An aspartate on a helix gives this target site its character: a negative charge beside a largely nonpolar hollow, with basic residues close by. The target is a DUF2200 domain-containing protein from Lactobacillaceae, and the binder is a nanobody. A structure prediction model produced both the structures and the binding outcomes described here; nothing was measured.

Target: MPKKDITQMYFNDIYPLYVKKVERKGHTQAEVDQIITWLTGYNQDSLRAILQNEITFEDFFNQAPKFNDQAKLITGTICGVKVENITDPLVQKIRYLDKLIDELAHNKQMAKILRH

Starting nanobody: QVQLVESGGGLVQAGGSLRLSCTASGYTDSIYRMAWYRQAPGKERELVAAIRVRGRTDYADSVKGRFTISRDNTKNTVSLQMDSLKPEDTAVYYCNAESLPGGTIELDDFWGQGTQVTVSS

Folding the sequences together gives this model.
């Protein structure tokens, strides 16, 4: 069975599933966007423009205006892997996003999600 | 957990048509891609066609113009219309679903048991 490469998955397909995940837990699309803009340096306008197009995670992160240096403070397990131990930088950025969205879905306070 | 049930395989003469169907049950809300793969004897399993949650389709070059993948979200069913069948299309066809259980990118693959398609010359 071929192993799926998460870098070639489409951000624009996954984004609505992130929104649905947090909304089921009483959170909002605006909070998802807050995490994404904090992590990547996209703003609301550029994020909306990106979402109107087909874009892989690879291209999404490679085109990020300013990936947040504080992302190195993100630790913990997602998908059975500690994010701080991931060696492929692109895979790690994807899992940082996964981790932060998961924290929101588990009701972590935004002030603690957005590392500083 | 997603379960996939395939149907529609069989024996057909070259130039004929078959329609495969795959119905998903369980946690179907988090499925973002469904696909058909095939495996002929002695060969590796290969992608035939895929459909993503937003409706975008992808096809192997060998089936473009002959096969059509479609999705019926009301019945959680994906279908593969196979026209102009050739003996080289003979294979076991597998339904595949990729999902995000729990809303994270965990890439849990789900597979049907396969359905035999045999195209006689």

Residues are numbered sequentially along each chain, not by an antibody scheme. The aspartate is the target's Asp13. In the starting model, the binder's Arg52, in CDR2, forms salt bridges with Asp13 and Glu54. CDR3 supplies Ile105, which sits among the target's Ile6, Met9, Ile14 and Phe57, while Leu100 rests on Ile14 and Leu17. Around the rim, binder Glu98 pairs with Lys4 and binder Asp29 with Arg24. This nanobody is the first working design.

## Mutant 1: threonine 104 to valine

Binder Thr104, in CDR3, lies against the target's Ile78. The mutation removes its hydroxyl and leaves a nonpolar side chain of similar size. Predicted binding is stronger, and the mutant becomes the working design. Val104 now reaches Cys79 and Asp98 as well as Ile78. A nonpolar side chain probably suits Ile78 and Cys79 better. Elsewhere, binder Tyr32 gains a hydrogen bond to the backbone of Tyr10.

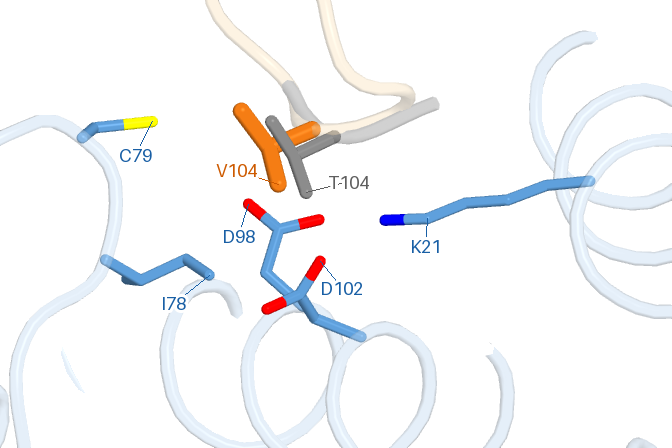
Close-up of threonine 104 to valine: old side chain gray, new one orange, and the target's Lys21, Ile78, Cys79, Asp98 and Asp102 blue. These views use one predicted model apiece and draw its polar contacts as dashes; the text counts only contacts that most of the models share.

## Mutant 2: tyrosine 27 to phenylalanine

Tyr27, in CDR1, packs against the target's Arg24 and hydrogen-bonds with it. Phenylalanine keeps the ring but drops the hydroxyl. The mutation is predicted to impair binding, so the working design stands. Phe27 holds no steady contact with the target, and binder Asp29 loses its salt bridge with Arg24. The missing hydroxyl, which can no longer hydrogen-bond, is a likely cause.

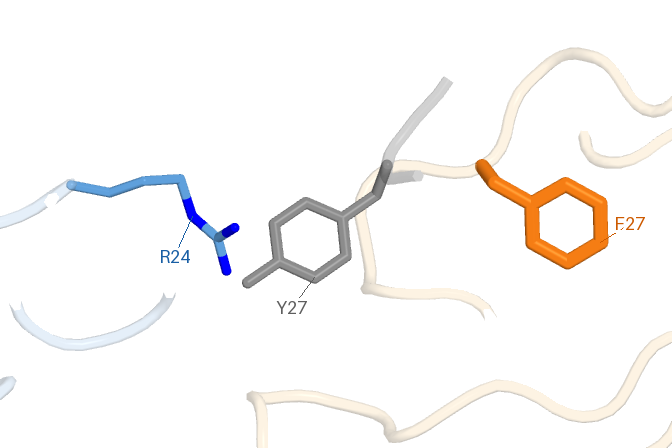
Close-up of tyrosine 27 to phenylalanine beside the target's Arg24.

## Mutant 3: leucine 100 to aspartate

Leu100, in CDR3, packs on the target's Ile14 and Leu17. Aspartate puts a negative charge in its place. Predicted binding is much weaker, and the mutation is dropped. Asp100 makes no lasting contact, and Tyr32 loses its hydrogen bond to Tyr10. A charged group is probably a poor match for two nonpolar neighbors.

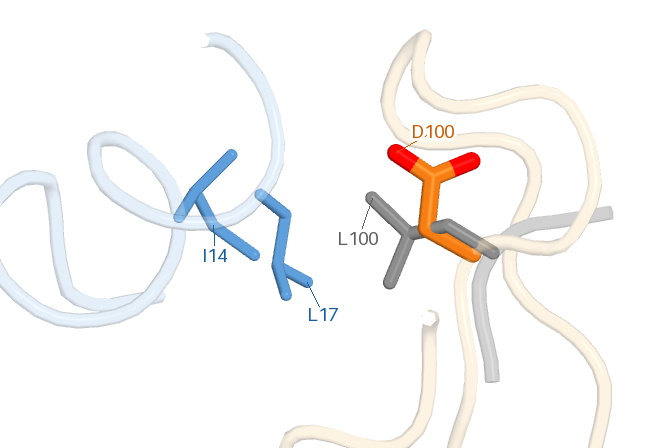
Close-up of leucine 100 to aspartate, with the target's Ile14 and Leu17.

## Mutant 4: serine 30 to alanine, with glycine 103 to histidine

Ser30, in CDR1, only grazes the target's Leu17 and Arg24. Gly103, in CDR3, offers a backbone hydrogen bond to Lys21. Together the two mutations are predicted to impair binding; neither is kept. His103 gains many contacts, touching Tyr18, Lys21, Asp98 and Asp102, while Ala30 still just brushes Leu17. Those gains do not explain the result. Tyr32 does lose its contacts with Tyr10 and Asp13, but the pair cannot be separated.

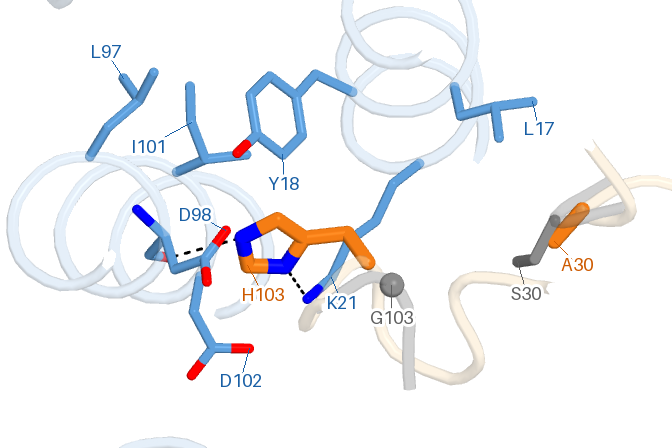
Close-up of glycine 103 to histidine and serine 30 to alanine, with target residues including Leu17, Tyr18, Lys21, Asp98 and Asp102.

## Mutant 5: tyrosine 27 to leucine, with glutamate 98 to arginine

Tyr27 again starts with its packing and hydrogen bond at Arg24. Glu98, in CDR3, forms a salt bridge with the target's Lys4. With both changed, predicted binding is weaker, and the working design is unchanged. Leu27 finds no steady partner. Arg98 turns to Pro2, packing there and hydrogen-bonding to its backbone. Reversing the charge removes the attraction to Lys4, a plausible cost, though the share of each mutation is unknown.

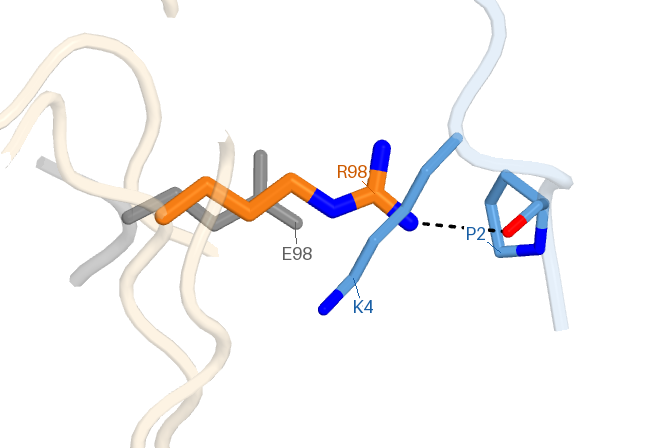
Close-up of glutamate 98 to arginine, with the target's Pro2 and Lys4.

## Mutant 6: arginine 54 to serine

Arg54, in CDR2, packs on Asp13 and receives or gives a backbone hydrogen bond there, while its side chain hydrogen-bonds to the backbones of Asn12 and Leu51. Serine is much shorter and uncharged. The mutation is predicted to impair binding and is set aside. Ser54 keeps a hydrogen bond to Asp13, but the packing and the bond from the binder's backbone are gone. Their loss may account for the decline.

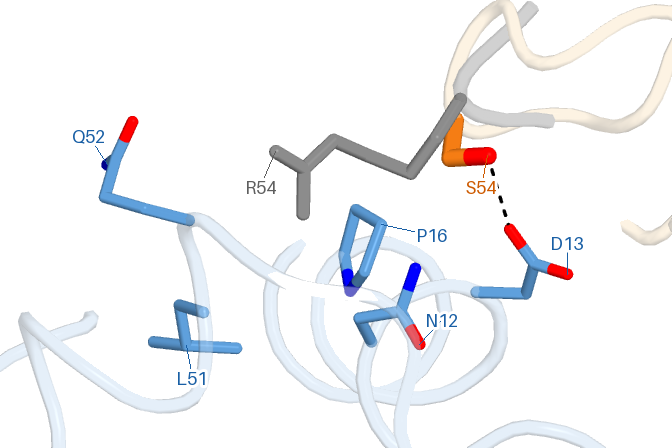
Close-up of arginine 54 to serine, with the target's Asn12, Asp13, Pro16, Leu51 and Gln52.

## Mutant 7: valine 53 to arginine, with glycine 103 to isoleucine

Val53, in CDR2, packs on the target's Asp13 and Leu17; Gly103 holds its backbone bond to Lys21. Both residues become much larger. Predicted binding is much weaker, and the pair is rejected. The model no longer settles on a reliable placement, so there are no new contacts to interpret. Added bulk at one or both positions may be the problem, but the paired test cannot say which.

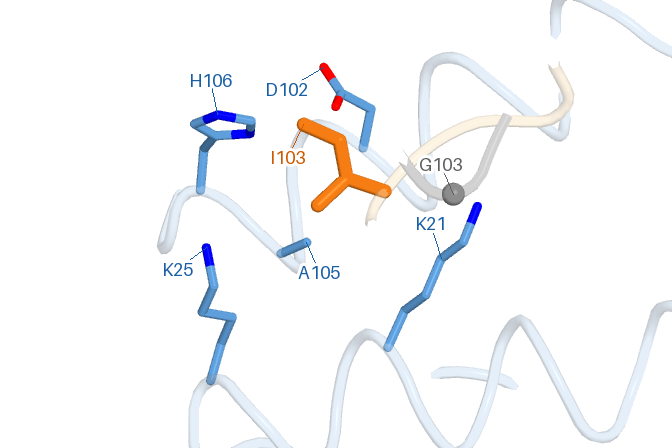
Close-up of glycine 103 to isoleucine, with the target's Lys21, Lys25, Asp102, Ala105 and His106.

## Mutant 8: valine 104 to methionine

Val104 touches the target's Ile78, Cys79 and Asp98. Methionine is also nonpolar, but longer. Predicted binding is weaker, leaving valine in the working design. Met104 shows a backbone hydrogen bond to Asp98 but no steady side-chain packing, and Val53 loses Leu17. The longer side chain probably fits this spot less well.

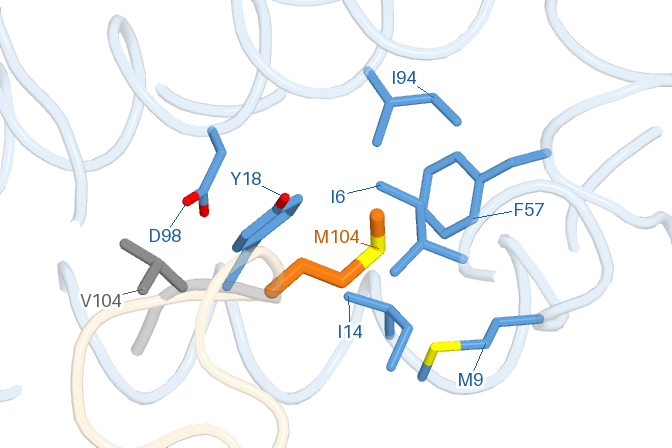
Close-up of valine 104 to methionine, with target residues including Ile6, Met9, Phe57, Ile94 and Asp98.

## Mutant 9: tyrosine 27 to glutamine

Here Tyr27, with its ring and hydroxyl at Arg24, gives way to a polar side chain without a ring. This mutation is predicted to impair binding, and tyrosine stays. Gln27 makes no steady contact with the target. Polarity alone does not seem to replace tyrosine's combination of ring and hydroxyl.

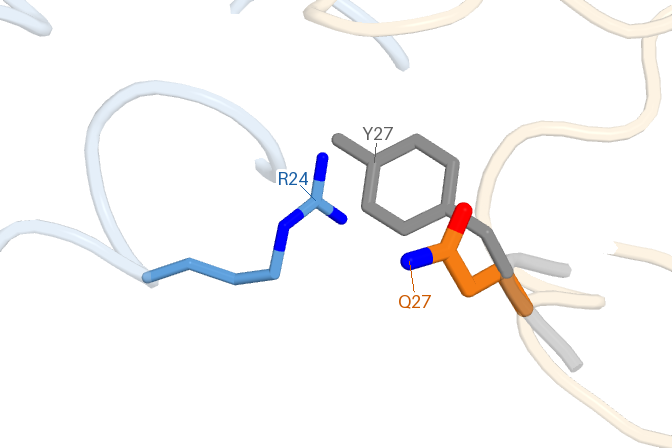
Close-up of tyrosine 27 to glutamine, with the target's Arg24.

## Mutant 10: tyrosine 32 to arginine

Tyr32, in CDR1, packs on the target's Met9, Asp13 and Ile14, and its side chain hydrogen-bonds to the backbone of Tyr10. Arginine swaps the aromatic ring for a flexible positive charge. Predicted binding is much weaker, so the mutant goes no further. The model loses its dependable pose, and no contacts can be read. Charge is likely a poor substitute for a ring beside Met9 and Ile14.

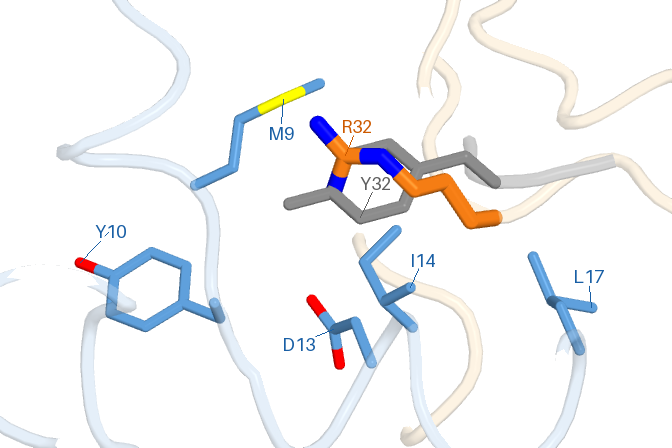
Close-up of tyrosine 32 to arginine, with the target's Met9, Tyr10, Asp13, Ile14 and Leu17.

## Mutant 11: arginine 54 to asparagine

Arg54 still has its packing and backbone bond at Asp13, plus side-chain bonds to the backbones of Asn12 and Leu51. Asparagine is shorter, polar and neutral. It is predicted to impair binding severely, and arginine remains. Asn54 makes only marginal contact with Asn12, Asp13 and Glu54, and Tyr32 lets go of Tyr10 and Asp13. As with serine, the lost backbone bond and packing at Asp13 offer a possible reason.

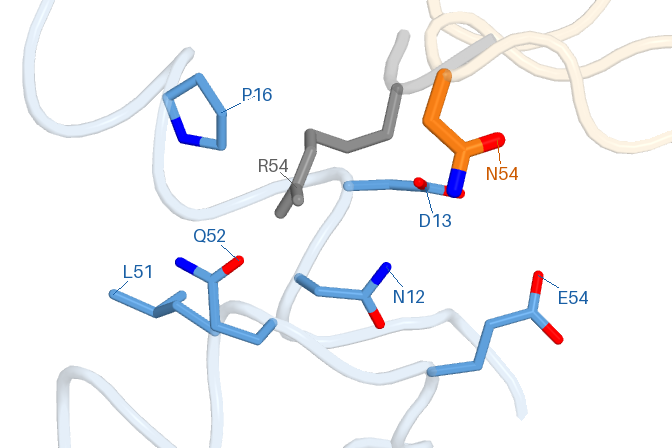
Close-up of arginine 54 to asparagine, with target residues including Asn12, Asp13, Leu51 and Glu54.

## Mutant 12: serine 30 to aspartate

Ser30 lightly touches the target's Leu17 and Arg24. Aspartate adds a negative charge near that arginine. Predicted binding is weaker, and serine is retained. Asp30 does form a salt bridge with Arg24, but neighboring Asp29 loses its own, and Tyr27 no longer packs there. The new charge may simply compete for a partner already in use.

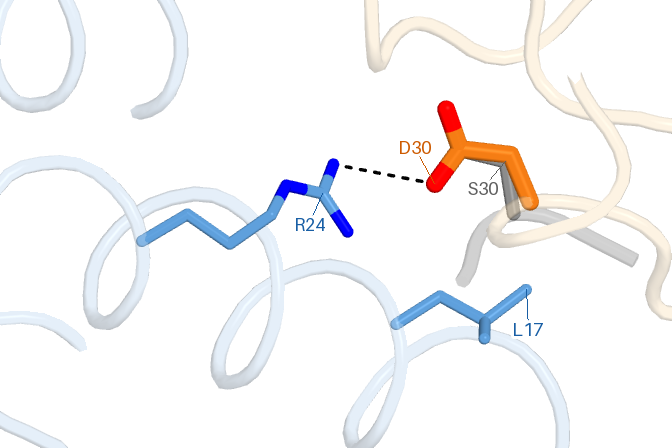
Close-up of serine 30 to aspartate, with the target's Leu17 and Arg24.

## Mutant 13: aspartate 29 to glycine, with arginine 56 to lysine

Asp29, in CDR1, packs on the target's Lys20 and forms a salt bridge with Arg24. Arg56, in CDR2, forms one with Glu54. The double mutation is predicted to impair binding and is not carried forward. Gly29 has no steady contact, Lys56 barely meets Glu54, and Tyr27 releases Arg24. Weakened charge pairing is a reasonable explanation, shared between two untested halves.

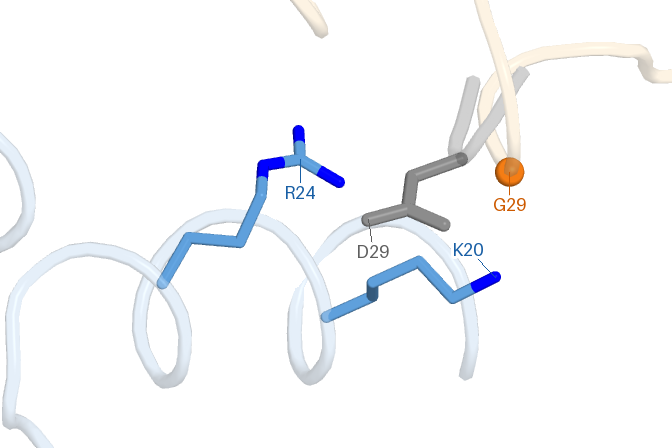
Close-up of aspartate 29 to glycine, with the target's Lys20 and Arg24.

## Mutant 14: glutamate 106 to tyrosine

Glu106, in CDR3, has only slight contact with the target's Cys79. Tyrosine is larger, aromatic and neutral. Predicted binding is weaker, so glutamate stays. Tyr106 packs more firmly on Cys79, yet Tyr27 loses Arg24 and Tyr32 loses its bond to Tyr10. The local contacts do not explain the result.

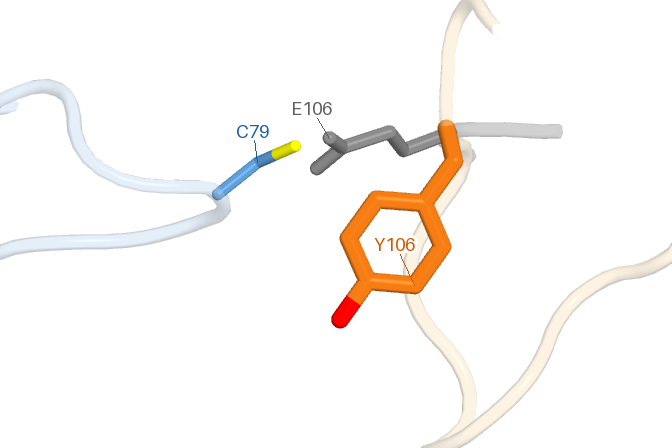
Close-up of glutamate 106 to tyrosine, with the target's Cys79.

## Mutant 15: isoleucine 105 to leucine, with leucine 107 to lysine

Ile105 packs on the target's Ile6, Met9, Ile14, Phe57 and Asp98, with backbone bonds to Arg95 and Asp98. Leu107, also in CDR3, packs on Lys4 and Met9. The combination is predicted to impair binding, and both originals remain. Leu105 loses Ile6 and the bond to Asp98; Lys107 hardly meets Lys4. Like charges at 107 and Lys4 may contribute, but the effects are not isolated.

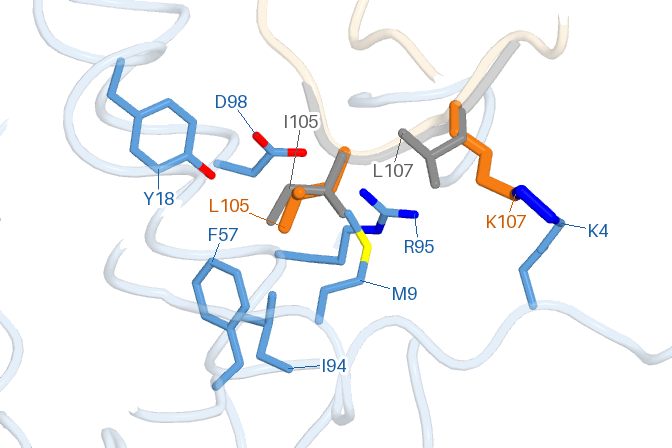
Close-up of isoleucine 105 to leucine and leucine 107 to lysine, with target residues including Lys4, Met9, Phe57, Arg95 and Asp98.

## Mutant 16: aspartate 29 to tryptophan, with leucine 107 to tyrosine

Asp29 has its salt bridge with Arg24 and packing on Lys20; Leu107 covers Lys4 and Met9. Both become large aromatics. Predicted binding is weaker, and the working design does not change. Trp29 packs on Lys21 and Arg24, while Tyr107 keeps Lys4 but not Met9. Neutral tryptophan cannot restore the salt bridge, a likely loss, though Tyr107 may matter too.

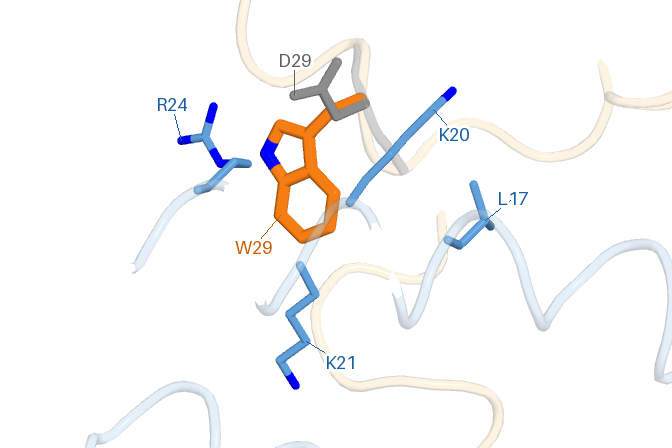
Close-up of aspartate 29 to tryptophan, with the target's Leu17, Lys20, Lys21 and Arg24.

## Mutant 17: aspartate 109 to proline

Asp109, near the end of CDR3, scarcely reaches the target's Met1. Proline is nonpolar and stiffens the backbone. The mutation is predicted to impair binding and is discarded. Pro109 has no steady contact, and Tyr32 and Val53 lose contacts far from it. The contacts alone do not show why.

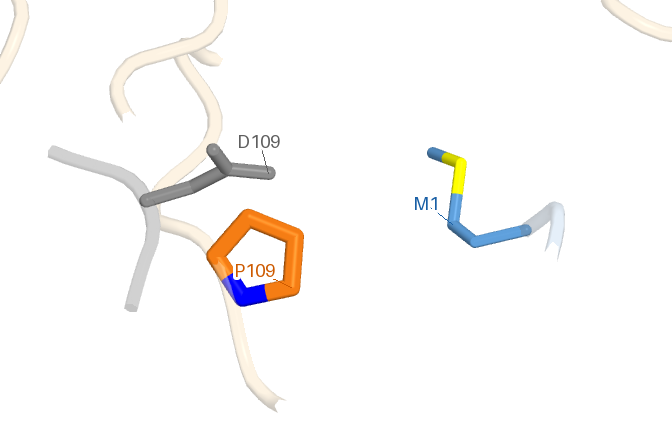
Close-up of aspartate 109 to proline, with the target's Met1.

## Mutant 18: arginine 54 to alanine

Arg54 packs on Asp13, bonds to it through the backbone, and reaches the backbones of Asn12 and Leu51 with its side chain. Alanine removes nearly all of that reach. Predicted binding is stronger, and alanine 54 enters the working design. Ala54 keeps both the packing and the backbone hydrogen bond at Asp13, which the serine and asparagine models lack. That may be what matters here, more than the long side chain.

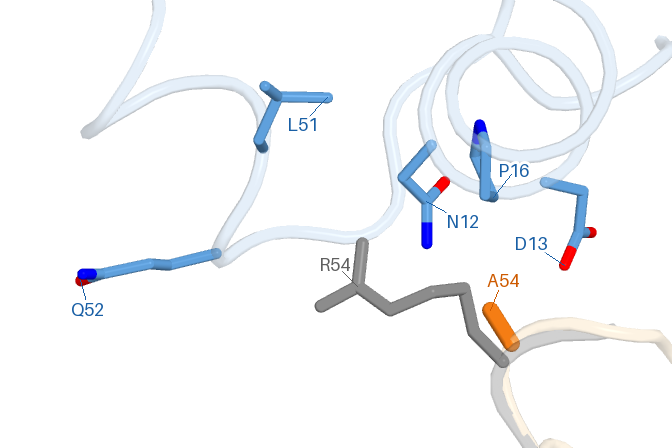
Close-up of arginine 54 to alanine, with the target's Asn12, Asp13, Pro16, Leu51 and Gln52.

## Mutant 19: valine 53 to threonine, with isoleucine 105 to valine

Val53 packs on Asp13 and Leu17. Ile105 fills the hollow formed by Ile6, Met9, Ile14, Tyr18 and Phe57, and keeps backbone bonds to Arg95 and Asp98. The paired mutations are predicted to improve binding, and both are carried forward. Thr53 adds hydrogen bonds to Asp13, from its backbone and its side chain, and also touches Pro16. Val105 gives up Ile14 and Tyr18, gains Ile94, and keeps both backbone bonds. Threonine's hydroxyl is a plausible source of the gain, but the two effects remain unseparated.

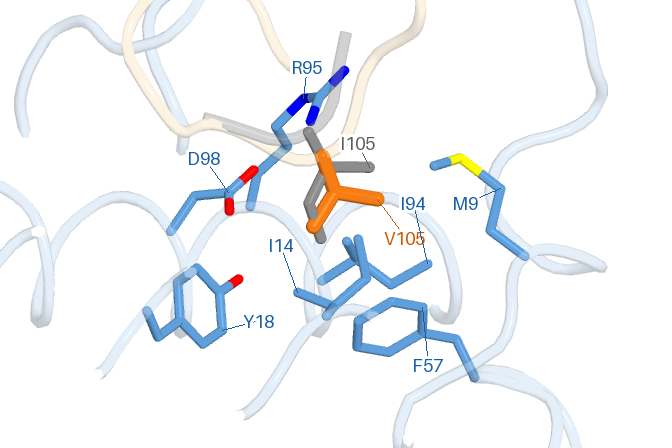
Close-up of isoleucine 105 to valine, with target residues including Met9, Ile14, Phe57, Ile94, Arg95 and Asp98.

## The final design

The last working design is the best overall, with much stronger predicted binding than the starting nanobody. It carries valine 104, alanine 54, threonine 53 and valine 105.

Final nanobody: QVQLVESGGGLVQAGGSLRLSCTASGYTDSIYRMAWYRQAPGKERELVAAIRTAGRTDYADSVKGRFTISRDNTKNTVSLQMDSLKPEDTAVYYCNAESLPGGVVELDDFWGQGTQVTVSS

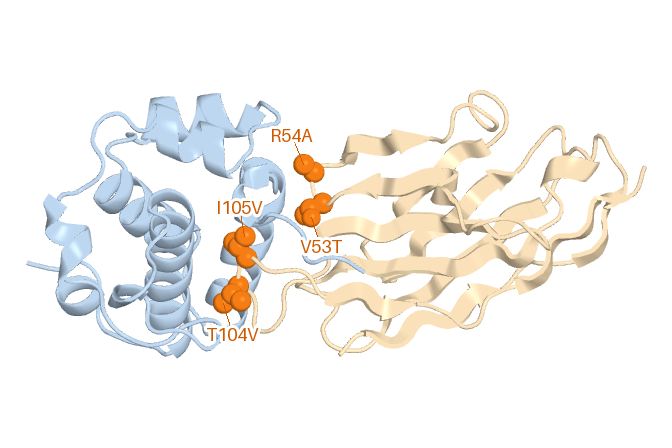
The whole final complex, with the target pale blue, the binder pale orange, and the side chains that differ from the start as orange spheres.

## What this target wants from a binder

At Asp13, the predictions favor CDR2 with alanine at 54 and, tentatively, threonine at 53. Small size alone is not enough at 54, since serine does worse than arginine. Arg52 pairs with Asp13 and Glu54 throughout the modelled interface, but it is never varied, so its value is inferred.

The nonpolar hollow favors compact, nonpolar side chains from CDR3: valine at 104, ahead of threonine and methionine, and valine or isoleucine at 105, whose ranking rests on a paired test. Leucine suits 100, where aspartate is strongly disfavored. Tyrosine suits 32, where arginine is equally unwelcome.

Around the basic rim, tyrosine at 27 is favored for its ring and hydroxyl together. Aspartate at 29 and glutamate at 98 match Arg24 and Lys4, although their replacements are tested only in pairs. An extra acid at 30 does not help. Glycine at 103, arginine at 56 and leucine at 107 also look worth keeping, with the same caution. Glutamate 106 and aspartate 109 are favored over the single replacements tried, for reasons the contacts leave unclear.

Above all, the predictions advise against charge in the nonpolar hollow, and against judging a mutation only by the contacts it adds.